Changing a nanobody against a DUF4242 protein

The target is a bacterial DUF4242 domain-containing protein: MEEEIKLMPYEQAKKIVAEIVDEEHLTEPNLRIFTVYADKGESICWFDAEEMLKEAGVKKLEDAYDFILHQIPDWRD

Our starting nanobody, numbered sequentially along its chain: QVQLVETGGGLVQAGGSLRLSCAASGRSIRNFVMAWFRQAPGTEREFVALIFSDGSTNYADSVKGRFVISRDNDKNMAYLQMNSLKSEDTAIYYCGAGNFGFTRYAEREEGYDYWGQGTQVTVSS

Structure prediction before any mutation:
Amino acid sequence: MEEEIKLMPYEQAKKIVAEIVDEEHLTEPNLRIFTVYADKGESICWFDAEEMLKEAGVKKLEDAYDFILHQIPDWRD
Amino acid sequence: QVQLVETGGGLVQAGGSLRLSCAASGRSIRNFVMAWFRQAPGTEREFVALIFSDGSTNYADSVKGRFVISRDNDKNMAYLQMNSLKSEDTAIYYCGAGNFGFTRYAEREEGYDYWGQGTQVTVSS
């Protein structure tokens, strides 16, 4: 199913995102994810690692970094 | 680091109504998609409804028009108003919180990192 999520402008995402980490999903042990962290370690969102690499057209997280910054949901009210 | 607690389940006659509540603690829900899933005996956990932090919603076809999900970010609460209940709505209802980036995870249990213990809803004929 496809729902439209408003995305954060890239320049804003660059300021907010401190780190993107390749890790295991909290409750699904075979699911690798890229978790996006803000300053002070709060998680912002995560992406399925295989699907993100495919969407970005790259093979490593390091090469997907800027693409991921274009995909950050904008939850601000 | 988010704890979720569901309340409001119980026994109700078909055609009746119930309102489920999900109280969150630890972190604000404003940065999460909140969802309700349900599980009947012998089945997998099934998507019911979700609500994004901006208030936009989606529903499973089986509940559309009968159930209303809502949230109150200031009180750190999510709710499920269930109307026109049917026997097939009998299940344990779970509240989930997820911050997935891809919307294809919105209706899947893998999209939700935090879960409550569930509340039983039983609809009698």

Everything we say here about structures and binding comes from computed predictions, not from measurements.

1. We begin in the binder's CDR1 with R27→Y, and predicted binding is weaker than for the starting design. Arginine forms a salt bridge with target E42 and a hydrogen bond to the backbone of target S43. With tyrosine, the binder cannot be placed reliably, plausibly because a neutral ring cannot replace that charge pairing.

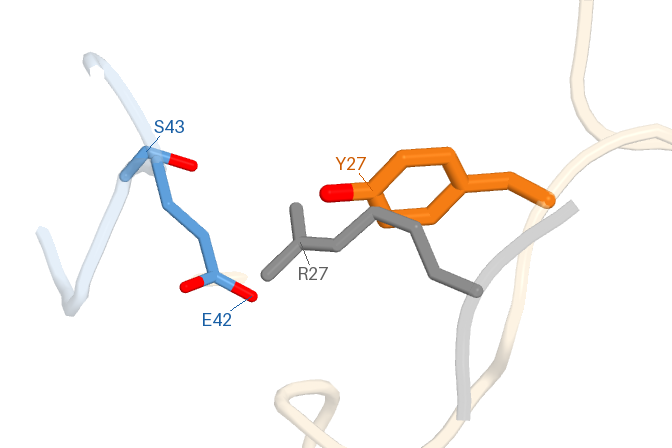
R27→Y, with the old side chain in gray, the new one in orange, and target E42 and S43 in blue. In every panel, a dashed line is a polar contact in that particular model; the discussion ignores those that don't recur across predictions.

2. F102→I, in CDR3, is predicted to be deleterious. Phenylalanine lies against the target's strand residue F47 and helix residues E51, M52 and E55. The variant gives no dependable complex, so we can only infer that a smaller, branched side chain spans this surface poorly.

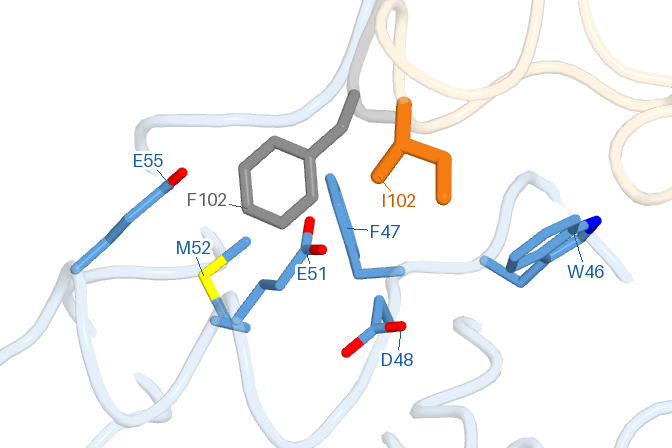
F102→I among target F47, E51, M52 and E55.

3. In CDR2, F52→Y weakens predicted binding. The original ring touches target E3, I5 and W75. Tyrosine adds just a hydroxyl, yet the binding geometry becomes uncertain; perhaps a polar tip is hard to accommodate here.

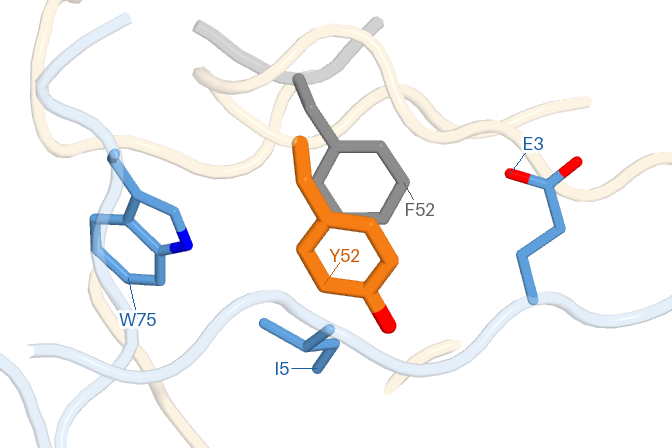
F52→Y beside target E3, I5 and W75.

4. E110→R, in CDR3, is predicted to be neutral. Glutamate rests against target E28 and makes a backbone hydrogen bond to target H25. Arginine instead forms a salt bridge with target D48, while binder Y105 gains a hydrogen bond to target E51. Gains and losses may simply cancel, and the starting design remains the running best.

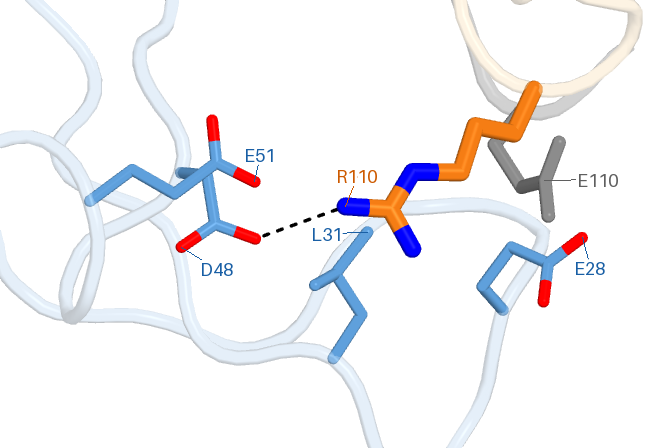
E110→R with target E28, L31, D48 and E51.

5. With F100→L in CDR3, predicted binding is weaker. Phenylalanine sits against W46, on a target strand, whereas the leucine variant has no clear placement. Leucine is also hydrophobic, which suggests that the ring's size or flat face matters against tryptophan.

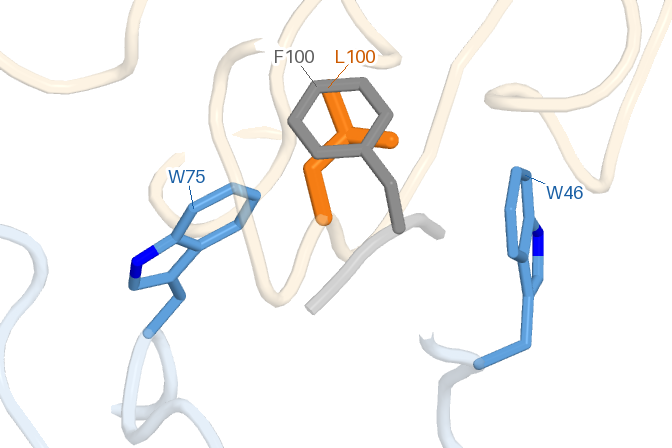
F100→L near target W46 and W75.

6. Next door, G101→Y is predicted to be deleterious. The glycine backbone hydrogen-bonds to the backbone of target W46. With tyrosine we get no trustworthy arrangement, possibly because two main chains this close leave little room for a ring.

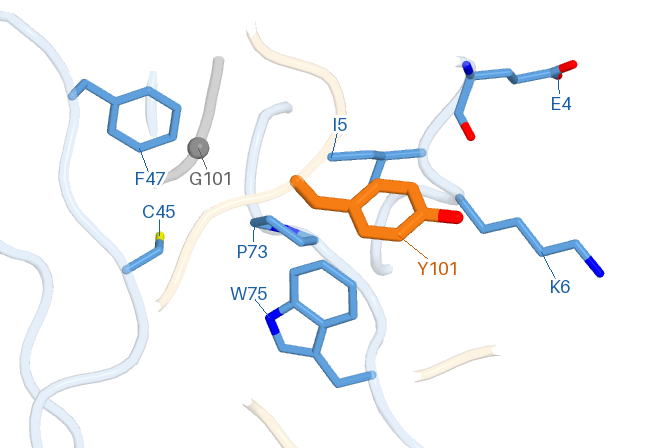
G101→Y laid onto the earlier design's pose, near target I5, C45, F47 and P73.

7. At the same position, G101→R gives weaker predicted binding. The complex is again uncertain, so we cannot tell whether the backbone bond to target W46 survives. Two chemically different large side chains fare alike, suggesting a need for glycine's small size or backbone freedom.

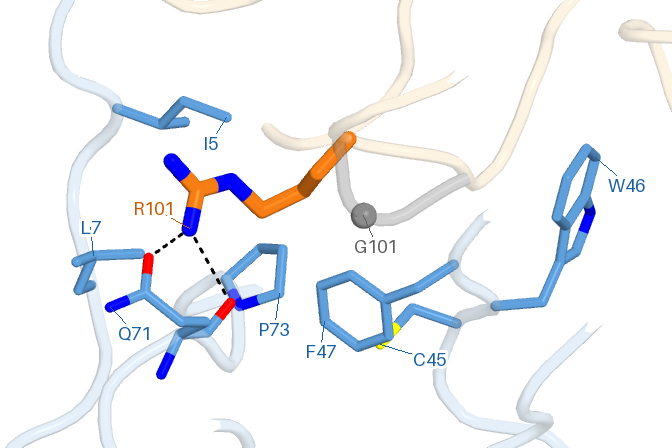
G101→R with target I5, C45, W46 and F47.

8. R104→H, in CDR3, is predicted to be beneficial. Arginine leans on target E51 and forms salt bridges with it and target E55; histidine makes a hydrogen bond to E51. The contacts alone do not explain why giving up salt bridges helps, though a shorter side chain may cost less to hold in place. This variant becomes the running best.

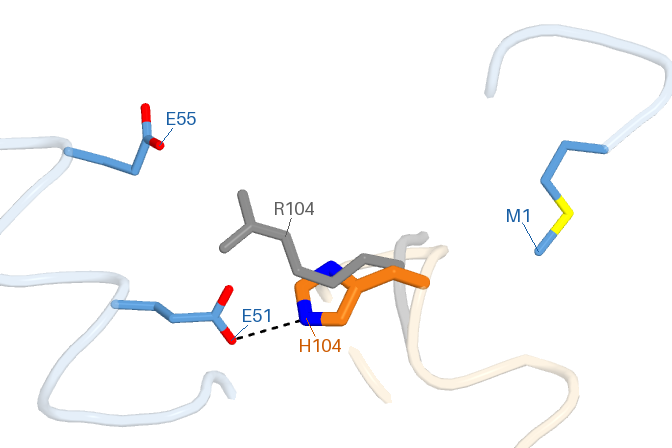
R104→H beside target E51 and E55.

9. On that background, F102→Y makes predicted binding much weaker. Phenylalanine here touches target F47, D48, E51, M52 and E55, while the variant cannot be positioned with confidence. The ring may fit too snugly to take a hydroxyl, which is also costly to bury without a partner.

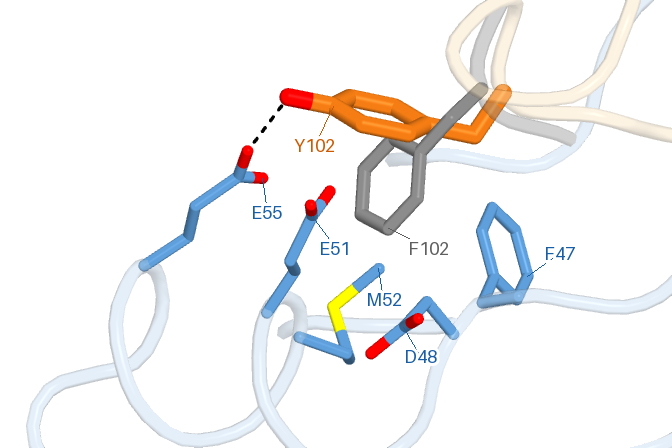
F102→Y among target F47, D48, E51, M52 and E55.

10. Back in CDR2 we have S53→N, and predicted binding is stronger. Serine touches target W75 and hydrogen-bonds to its backbone; asparagine keeps the contact without that bond. The larger amide may fit the tryptophan better, but the contacts offer no clear reason. The running best now carries both N53 and H104.

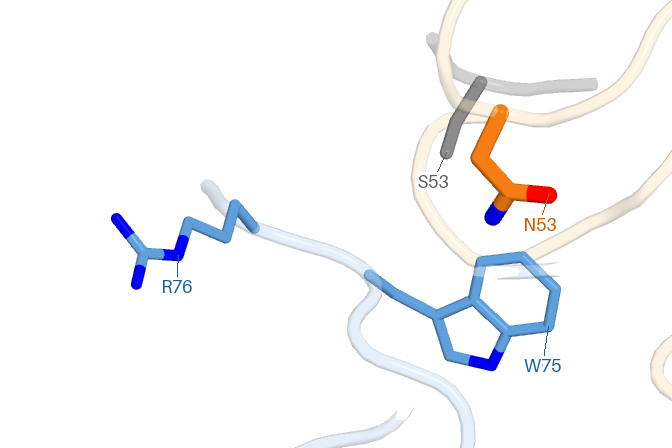
S53→N next to target W75 and R76.

11. Y105→F, in CDR3, is predicted to be strongly deleterious. Both rings lie against target W46 and D48, but phenylalanine cannot make tyrosine's hydrogen bond to D48. Binder F102 also loses contact with that aspartate. Since only a hydroxyl is removed, its bond probably helps seat this part of the loop.

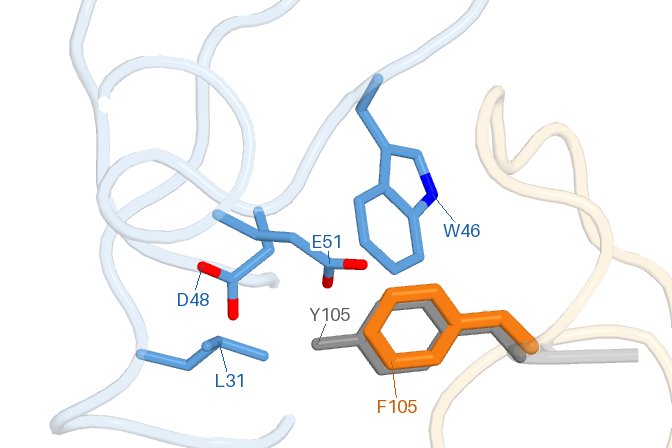
Y105→F with target L31, W46, D48 and E51.

12. Predicted binding is much weaker with Y105→L as well. This removes both the hydroxyl that bonds to target D48 and the ring that meets target W46, and no reliable complex emerges. A hydrophobic side chain alone appears insufficient here.

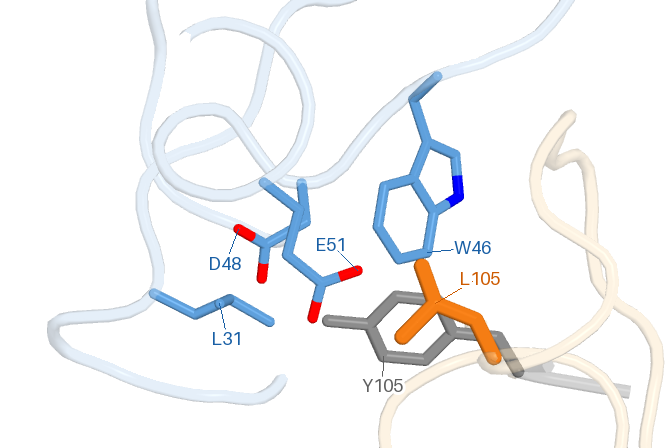
Y105→L near target L31, W46, D48 and E51.

13. F52→Y returns, now alongside binder N53 and H104, and is predicted to be deleterious. In the running best, phenylalanine touches only target I5; tyrosine reaches target E3 too. The added contact does not explain the loss, but both backgrounds favor the ring without a hydroxyl.

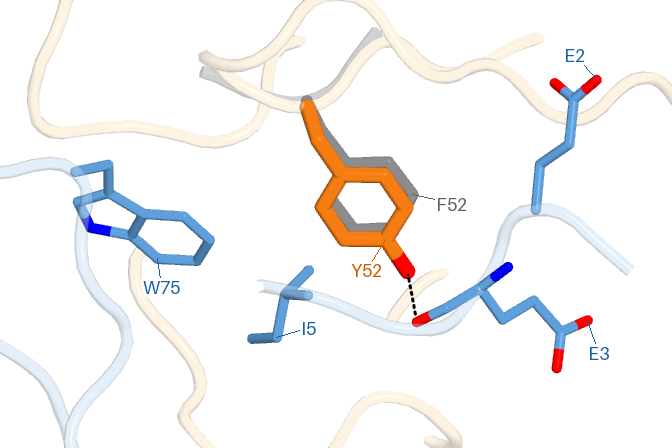
F52→Y with target E2, E3, I5 and W75.

14. H104→R restores the original CDR3 residue, and predicted binding falls sharply. Histidine rests on target E51 and hydrogen-bonds to it, while with arginine the binder's placement is now uncertain. This agrees with variant 8: nearby glutamates do not automatically make a positive charge the better choice.

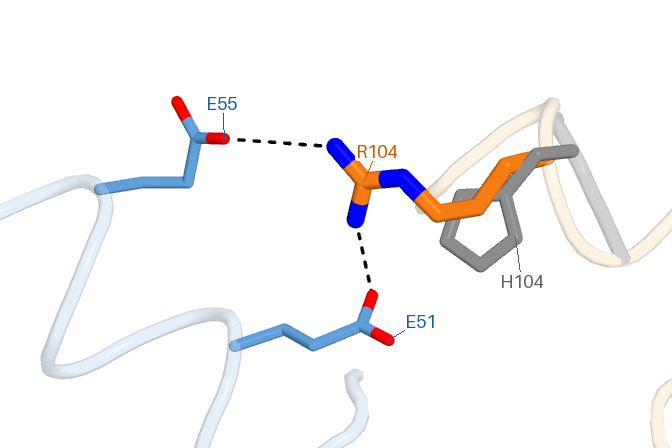
H104→R beside target E51 and E55.

15. F102→W leaves predicted binding weaker. Tryptophan keeps phenylalanine's contacts with target F47, E51, M52 and E55 but loses target D48, and binder H104 no longer nestles against target E51. The larger ring system seems to fit at some cost to its neighbors.

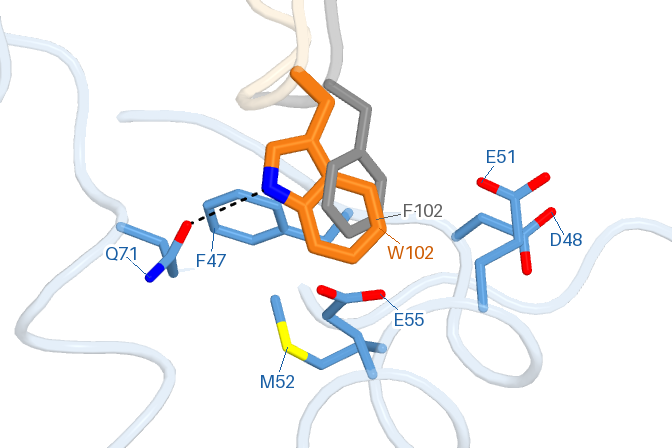
F102→W among target F47, D48, E51, M52 and E55.

16. For F100→V, the predicted effect is strongly deleterious. A short, branched side chain replaces the ring lying on target W46, and the binder finds no convincing position. Taken with the leucine variant, this suggests that the tryptophan needs a broad aromatic partner here.

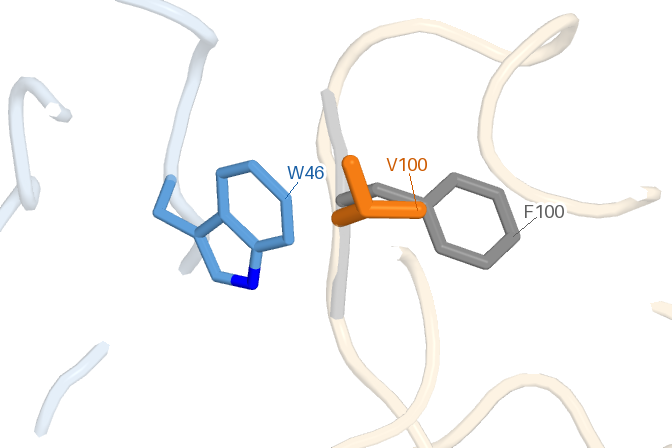
F100→V next to target W46.

17. D113→M, late in CDR3, makes predicted binding much stronger. Aspartate touches target L26 and hydrogen-bonds to target W46. Methionine gives up that bond and settles against target H25, L26, I33 and W46. A flexible, nonpolar chain probably suits this largely hydrophobic patch better than a charge that must shed water. We keep this change.

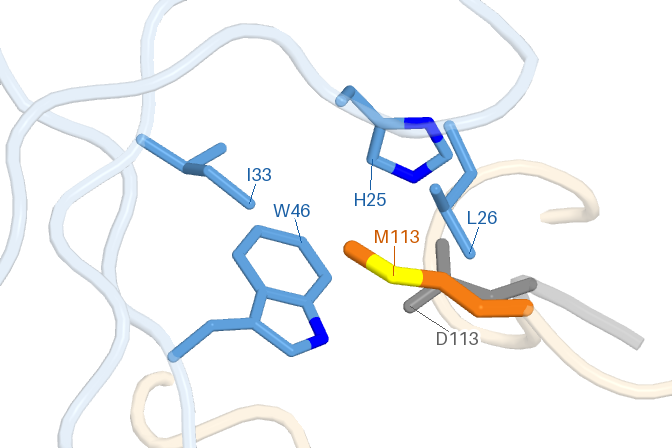
D113→M with target H25, L26, I33 and W46.

The best design overall is therefore S53→N + R104→H + D113→M, with a confidently modelled interface and much stronger predicted binding than the start. Its sequence is: QVQLVETGGGLVQAGGSLRLSCAASGRSIRNFVMAWFRQAPGTEREFVALIFNDGSTNYADSVKGRFVISRDNDKNMAYLQMNSLKSEDTAIYYCGAGNFGFTHYAEREEGYMYWGQGTQVTVSS

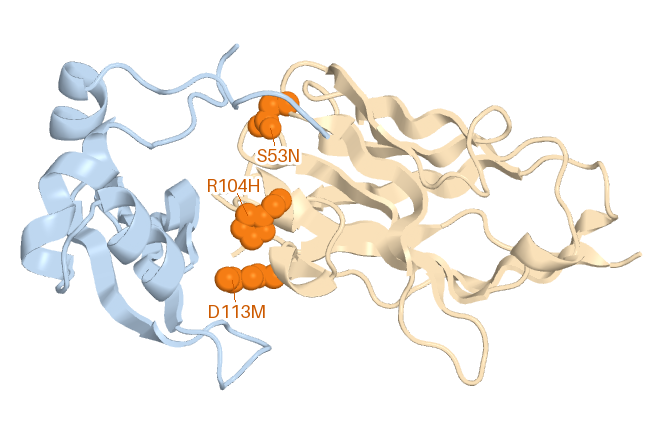
The whole final complex, with the target in pale blue, the binder in pale orange, and binder side chains N53, H104 and M113 as orange spheres.

So what does this target want? The predictions favor a CDR3 that runs along the target's strand, with binder N99 and G101 pairing with the backbone of target W46. Around that core, they favor the binder's F100 against target W46, its F102 between target F47 and the helix, and its Y105 with a hydroxyl for target D48.

They also favor methionine at binder position 113 for the patch around target L26 and I33, and histidine over arginine at binder position 104, facing target E51. Outside CDR3, the preferred binder keeps R27 paired with target E42, retains F52, and sets N53 against target W75.

On the binder, the predictions argue against bulk at 101, smaller aliphatic replacements for the rings at 100, 102 and 105, tryptophan at 102, and adding a hydroxyl at 52 or 102 or removing it at 105. Position 110 tolerates a charge reversal without benefit. Acidic as this surface is, added positive charge brings no predicted gain in these variants; close fit and well-placed polar groups appear to matter more.